# Nanobody variants against a PIN domain-containing protein

The target is a PIN domain-containing protein.

Target sequence: MIRIDTNTLIRYLIGDDKVQNIKAIELIARYCGQENSIFINNIVICELVWVLEKGYKYSKGQIISVLKAIFSTVEFCFENQQVLWLSVLEYENYKTDFSDILIGKLNIFKDCNYIVTFDKAVSELTMLRLVSTICS

Starting nanobody, numbered sequentially along the chain: QLQLVESGGGLVQAGGSLRLSCTASGSPYRMGWFRQGPGKEREFVASINWVGGNTYYADSVKGRFTISRDNAKNTLYLQMNSLKSEDTAVYYCAASSRVLASESDLHWGKGTRVTVSS

A model of the two together, with the target as the first chain:
Amino acid sequence: MIRIDTNTLIRYLIGDDKVQNIKAIELIARYCGQENSIFINNIVICELVWVLEKGYKYSKGQIISVLKAIFSTVEFCFENQQVLWLSVLEYENYKTDFSDILIGKLNIFKDCNYIVTFDKAVSELTMLRLVSTICS
Amino acid sequence: QLQLVESGGGLVQAGGSLRLSCTASGSPYRMGWFRQGPGKEREFVASINWVGGNTYYADSVKGRFTISRDNAKNTLYLQMNSLKSEDTAVYYCAASSRVLASESDLHWGKGTRVTVSS
Repeated sequence: MIRIDTNTLIRYLIGDDKVQNIKAIELIARYCGQENSIFINNIVICELVWVLEKGYKYSKGQIISVLKAIFSTVEFCFENQQVLWLSVLEYENYKTDFSDILIGKLNIFKDCNYIVTFDKAVSELTMLRLVSTICS
Repeated sequence: QLQLVESGGGLVQAGGSLRLSCTASGSPYRMGWFRQGPGKEREFVASINWVGGNTYYADSVKGRFTISRDNAKNTLYLQMNSLKSEDTAVYYCAASSRVLASESDLHWGKGTRVTVSS
């Protein structure tokens, strides 16, 4: 399992520097088919959102699309995947910055051992353990 | 659930041009084209990230083929110029909702046939 930083993730997703994009592809592709083999921490996710918004001028809809694709990638392992999914869903509906939403939800999560769902449809949609899976 | 419908295939003379289209029923993150020639294995042609617009091409088509998208129509295009008999194949649209996926995890269209006559 490897850990990647924001720059590596940006170089993989954004092809404006072709040489670095190819190098990031070669690195990440080594782990294709290996579940939970690439660790991405919460700070990297928040930095990614900031860079996409401020650096690349992505719309909120574009940022949400990227986040959902990242969170759907089985090779990636996150600190709190369930909290990340809940955060992107709230980000879709509110004007609050993604990082503020995530910080707020992480504070709530720290005070509880698990997140209790109020709806069976939501529970089945998130068919993950109530406690987020953290690699390593 | 993600459905991909290709169109635009046909018969064209060598040196000619053809434009393929692929309409998606959902919002995939990455889309691309593969092709399978007579008696050959399916091979990568081109891909584009739906967000950010990064494009990738097989060496055999660089400079002749152009991949593009229309996000409003959920439609992927492949403009094929300077066609050669070697480009004769069934062309498949493919898509992924993930940022990393193997060919076995891709969603596939039914394909559209392109025949380049000499």

All structures and binding outcomes here come from prediction, and none has been measured.

## Tyr29Met

Binder Tyr29 rests against Val66 and Ala69 on a target helix. When the Tyr29Met variant is assessed, it is predicted to bind far less strongly than the starting design, which remains the current lead.

No reliable bound structure emerges. A flexible methionine probably cannot replace a broad, rigid ring on these small hydrophobic side chains.

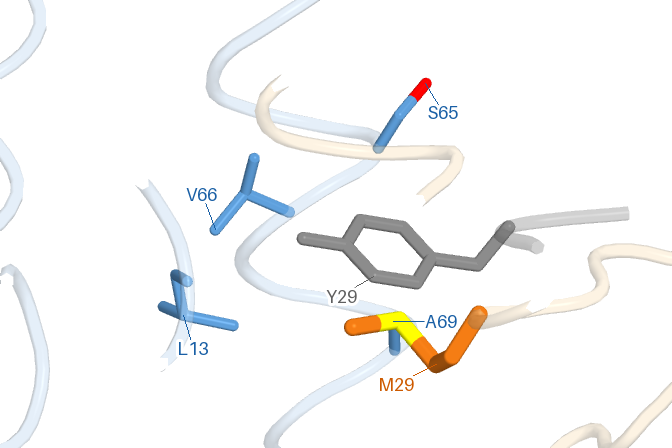
Tyr29Met near target Val66 and Ala69, with the old side chain gray, the new one orange and target residues blue. Throughout, dashed lines are the polar contacts of just the one model drawn; the text counts only contacts that most of the models share.

## Val51Ile + Val99Pro

Binder Val51 touches target Tyr58, Gln62 and Val66. Binder Val99 nestles among target Tyr12, Leu13, Ala69, Ile70, Thr73 and Phe76, its backbone hydrogen bonding to Tyr12 and Thr73. Should the binder carry both mutations, its predicted affinity falls steeply, so neither is kept.

The variant cannot be placed with confidence. Proline lacks a backbone NH and could disrupt that hydrogen bonding, although the larger isoleucine may also contribute.

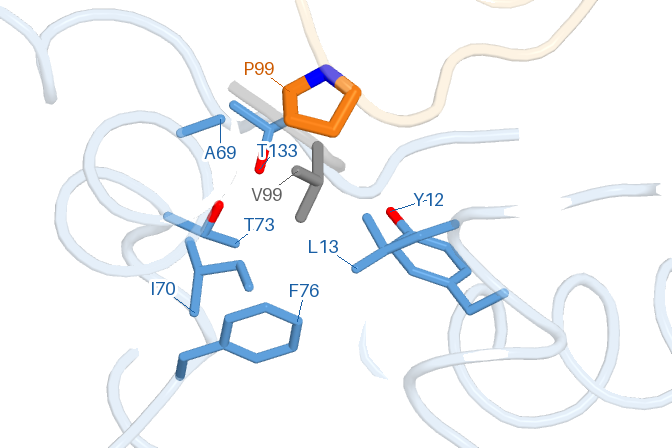
Val99Pro among target Tyr12, Leu13, Ile70, Thr73 and Phe76.

## Gly52Gln + Ser97Asn

Binder Gly52 only grazes target Tyr58, and binder Ser97 lightly brushes target Ala69 and Ser72. Gly52Gln + Ser97Asn strengthens predicted binding, and this variant becomes the current lead.

Gln52 hydrogen bonds to target Tyr58 and the Leu13 backbone, while Asn97 stays peripheral. The binder's Val51 backbone gains a hydrogen bond to target Gln62, though binder Asp105 approaches the like-charged target Glu75. The new hydrogen bonds plausibly explain the gain, but neither mutation is tested alone.

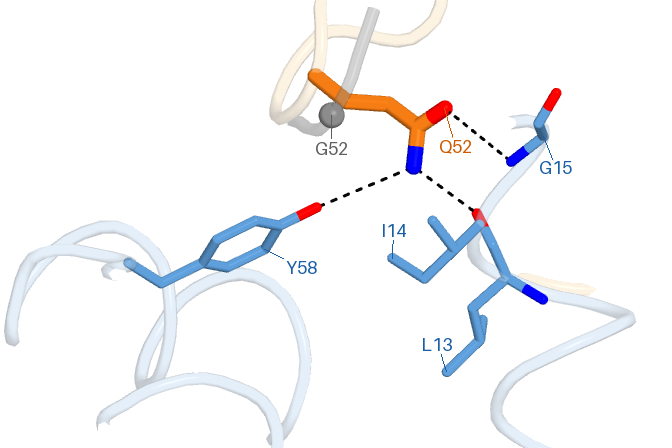
Gly52Gln beside target Leu13, Ile14, Gly15 and Tyr58.

## Asn97Tyr + Leu100Asn

Binder Asn97 skims target Lys68, Ala69 and Ser72, whereas binder Leu100 lies against target Ile28, Cys32 and Glu75. The variant with both mutations is predicted to bind much less strongly than the current lead and is dropped.

No dependable pose is found. Tyrosine might crowd the target helix, or the polar asparagine might forfeit leucine's packing; this pair cannot distinguish the two.

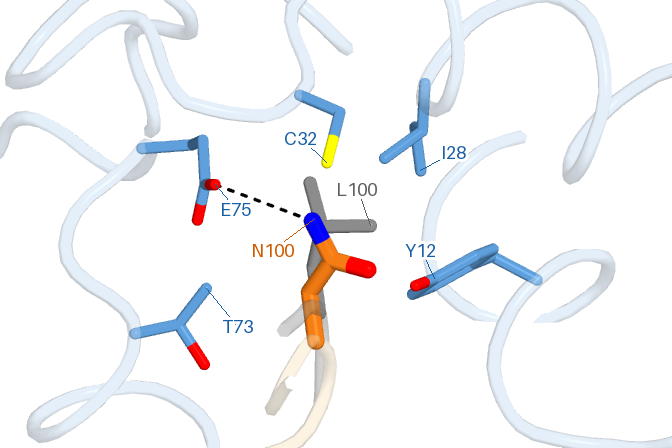
Leu100Asn near target Ile28, Cys32 and Glu75.

## Ser102Arg

Binder Ser102 scarcely reaches Cys32 in a target loop. With Ser102Arg, predicted affinity rises, making this variant the current lead.

Arg102 lies along target Cys32 and Gly33, suggesting that a longer side chain covers surface that serine cannot. Elsewhere, binder Tyr56 engages target Asn21 and Ile25, and binder Asp105 no longer sits near target Glu75. Binder Gln52 trades its hydrogen bond to target Tyr58 for packing, and binder Val51 loses its bond to target Gln62.

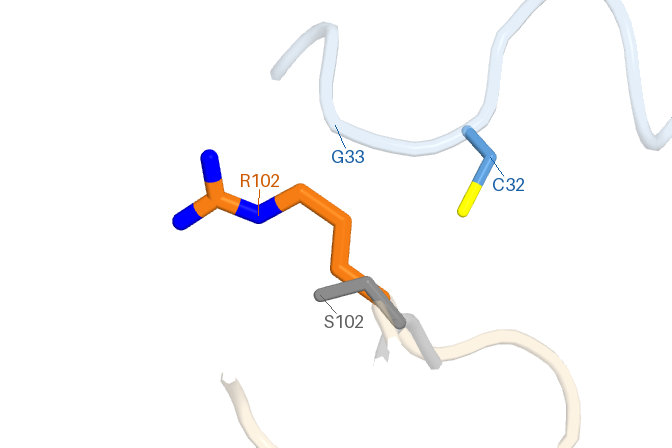
Ser102Arg beside target Cys32 and Gly33.

## Leu100Asn

Binder Leu100, still against target Ile28, Cys32 and Glu75, now changes on its own. Leu100Asn greatly weakens predicted binding, and leucine stays.

The modelled complex is too uncertain to show new contacts. A short amide is probably a poor partner for the nonpolar Ile28 and Cys32. This mutation could account for the earlier loss with Asn97Tyr + Leu100Asn, which leaves the effect of Tyr97 unknown.

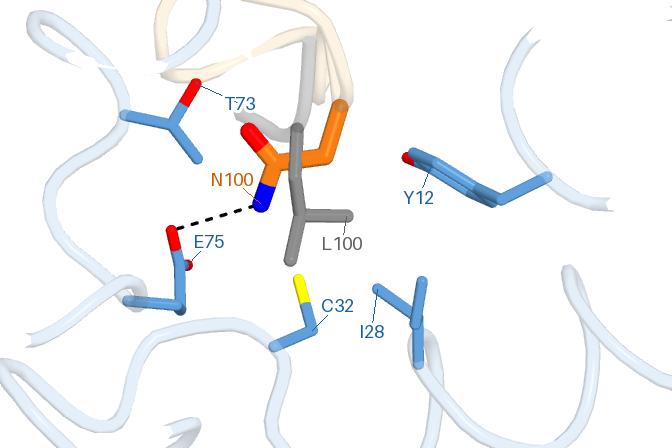
Leu100Asn with target Tyr12, Ile28, Cys32, Thr73 and Glu75.

## Arg30Val + Arg102Leu

Binder Arg30 makes glancing contact with target Tyr12, and binder Arg102 covers target Cys32 and Gly33. Set against the current lead, the double variant is predicted to bind less strongly, so both arginines remain.

Leu102 keeps the loop contacts, while Val30 has no consistent partner. Binder Tyr56 loses target Asn21 and Ile25, and binder Val51 loses target Tyr58. These losses may outweigh new contacts from binder Gln52 and Arg98, but cannot be assigned to either mutation.

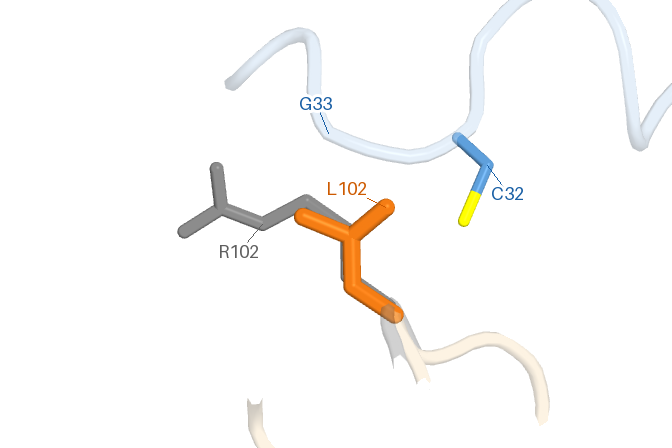
Arg102Leu beside target Cys32 and Gly33.

## Tyr29Thr + Val51Thr

Binder Tyr29 meets target Val66 and Ala69, and binder Val51 meets target Tyr58, Gln62 and Val66. If both become threonine, computed affinity drops sharply, and the current lead stands.

No trustworthy binding arrangement results. Removing a ring and swapping a methyl for a hydroxyl probably strips hydrophobic cover from target Val66, though each mutation's share is unknown.

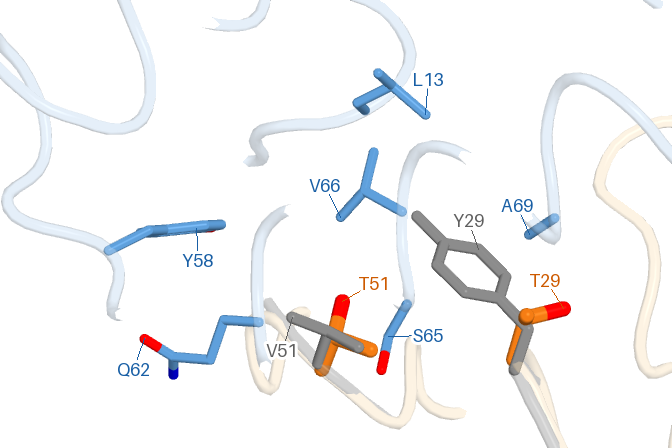
Tyr29Thr + Val51Thr laid onto the earlier design's pose, near target Tyr58, Gln62, Val66 and Ala69.

## Gln52Leu + Asn54Gly

Binder Gln52 and Asn54 both hydrogen bond to the backbone of target Leu13, and Gln52 also leans on target Tyr58. Gln52Leu + Asn54Gly strengthens modelled binding, and both mutations pass into the current lead.

Leu52 packs against target Tyr58 and Val66, while Gly54 makes no lasting contact. Binder Val51 shifts from those residues to target Ser65 and regains its backbone bond to Gln62. Hydrophobic packing may repay more here than the lost hydrogen bonds, which must compete with water, although glycine could also help by relaxing the loop.

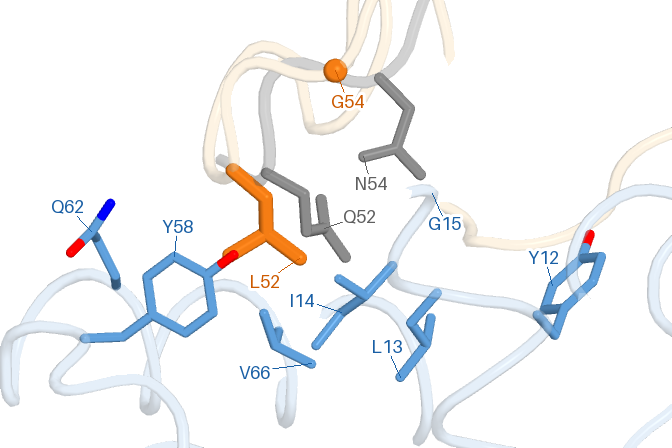
Gln52Leu + Asn54Gly near target Leu13, Tyr58, Gln62 and Val66.

## Ser104Glu + Asp105Glu

Neither Ser104 nor Asp105 of the binder touches the target consistently. The variant with glutamate at both positions is expected to bind about as strongly as the current lead, and is not adopted.

Glu104 finds no partner, and Glu105 comes near target Glu75. Any repulsion appears to cost little, perhaps because water screens the charges.

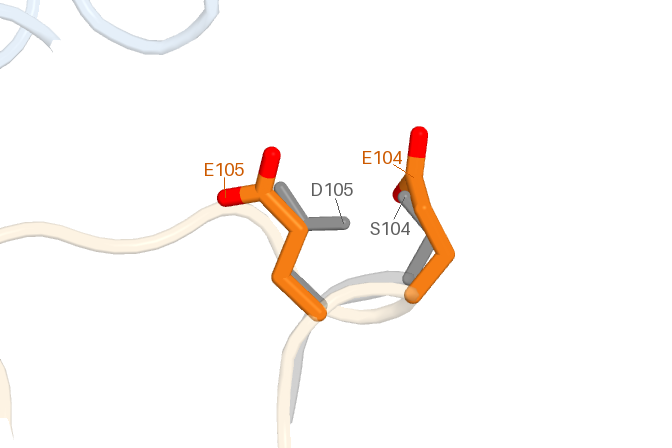
Ser104Glu + Asp105Glu, with no target residue close enough to be drawn.

## Leu52Val + Val99Trp

Binder Leu52 sits on target Tyr58 and Val66, while binder Val99 occupies the pocket lined by target Tyr12, Leu13, Ile70 and Phe76. Should the binder carry Leu52Val + Val99Trp, its predicted affinity falls a long way, and the pair is discarded.

The binder's placement becomes uncertain. Tryptophan is likely too large for a site that fits valine, though shortening residue 52 may cost packing too.

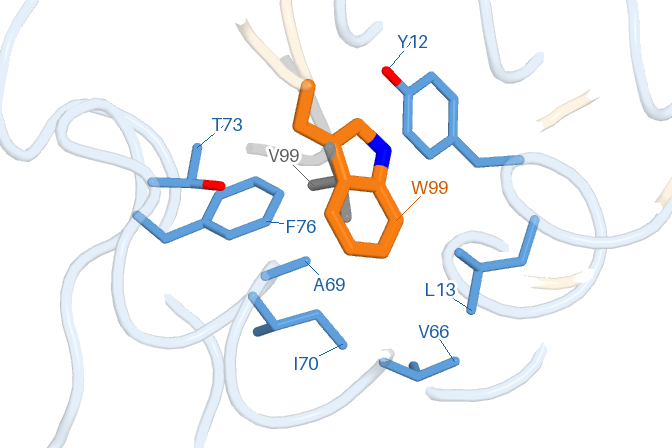
Val99Trp among target Tyr12, Leu13, Ala69, Ile70 and Phe76.

## Tyr56Thr + Leu100Gln

Binder Tyr56 hydrogen bonds to target Asn21 and rests on it and Ile25; binder Leu100 contacts target Ile28, Cys32 and Glu75. Tyr56Thr + Leu100Gln weakens predicted binding and is not carried forward.

Thr56 loses steady contact with the target. Gln100 keeps leucine's partners and adds a hydrogen bond to the Ile28 backbone, perhaps because it reaches further than asparagine. The missing ring is a plausible cause, but burying an amide at position 100 may also carry a cost.

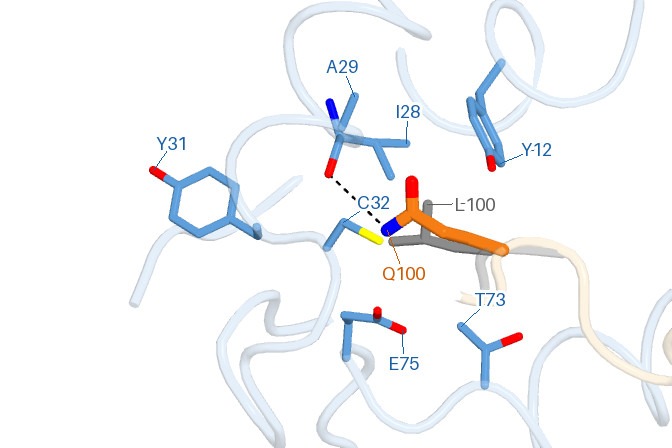
Leu100Gln near target Ile28, Cys32 and Glu75.

## Arg98Trp

Binder Arg98 lies across target Ser72 and Thr73, where a helix gives way to a loop. On assessment, the Arg98Trp variant is predicted to bind far less strongly than the current lead, so arginine is retained.

Trp98 keeps both contacts and even adds a hydrogen bond to the Ser72 backbone. The contacts therefore do not explain the loss.

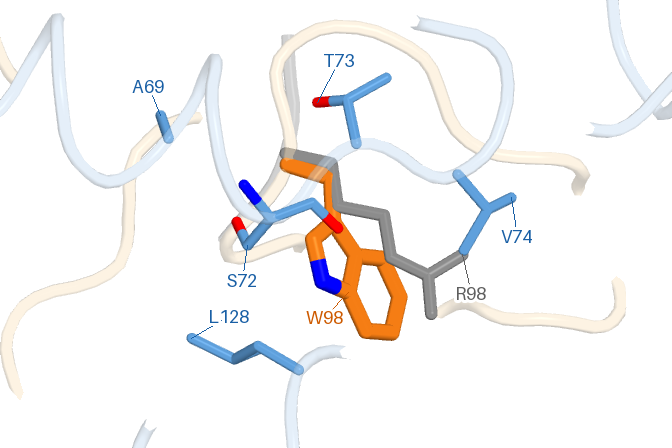
Arg98Trp beside target Ser72, Thr73 and Val74.

## Val51Asp + Arg98Leu

Binder Val51 touches target Gln62 and Ser65, with a backbone hydrogen bond to Gln62, and binder Arg98 contacts target Ser72 and Thr73. With both mutations, expected affinity falls heavily, and the current lead is unchanged.

Asp51 merely brushes Gln62, and Leu98 retains only Ser72. Binder Trp50 now meets target Tyr58, Gln62 and Val66, while binder Leu52 loses Val66. A charge beside this largely nonpolar patch may rearrange the loop, but losing Arg98 could matter as well.

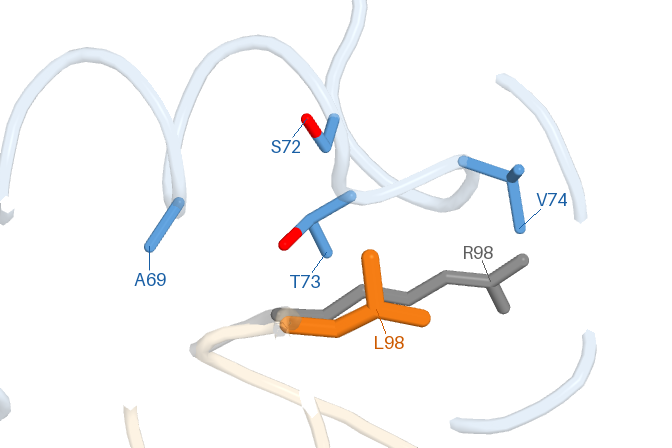
Arg98Leu near target Ala69, Ser72, Thr73 and Val74.

## Arg102His

Binder Arg102 rests on target Cys32 and Gly33. Arg102His leaves predicted binding essentially unchanged, and the current lead keeps arginine.

His102 touches only Cys32, and binder Tyr56 loses its hydrogen bond to target Asn21. Reaching Cys32 may thus matter more than carrying a full positive charge.

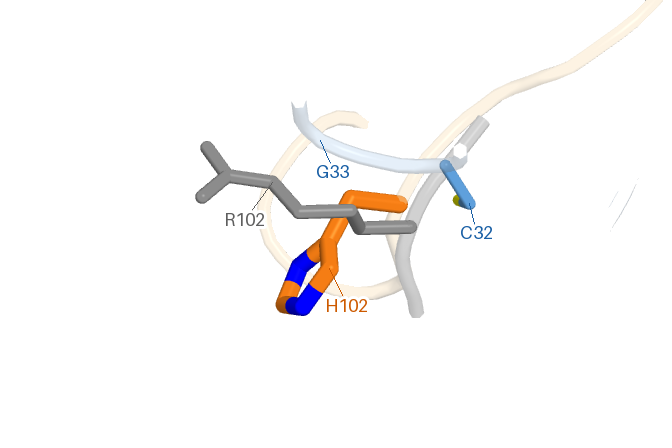
Arg102His beside target Cys32 and Gly33.

## Gly52Leu + Asn54Gly + Ser97Asn + Ser102Arg

The best design overall carries these mutations relative to the start. It is predicted to bind far more strongly than the starting nanobody, and its interface is modelled with confidence.

Final sequence: QLQLVESGGGLVQAGGSLRLSCTASGSPYRMGWFRQGPGKEREFVASINWVLGGTYYADSVKGRFTISRDNAKNTLYLQMNSLKSEDTAVYYCAASNRVLARESDLHWGKGTRVTVSS

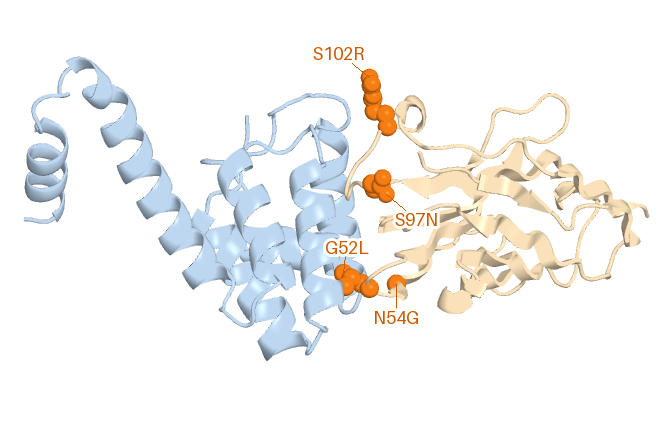
The whole final complex, with the target pale blue, the binder pale orange and side chains that differ from the start as orange spheres.

## What this target wants from a binder

The predictions favor a largely hydrophobic interface with closely matched side chain sizes. Binder Val99 fills the pocket around target Tyr12 and Phe76 while hydrogen bonding through its backbone. Binder Leu100 covers target Ile28 and Cys32, and the ring of binder Tyr29 covers target Val66 and Ala69. Arginine is preferred at binder position 98, for reasons that remain unclear.

Around this core, the favored binder has a small nonpolar Val51, Leu52 together with Gly54, an aromatic Tyr56, and arginine or histidine at 102 to reach target Cys32.

The clearest mutations to avoid are Tyr29Met, Leu100Asn and Arg98Trp, each predicted to be very costly alone. Proline or tryptophan at 99, polar residues at 51 and threonine at 56 also look unfavorable, although that evidence comes only from paired mutations.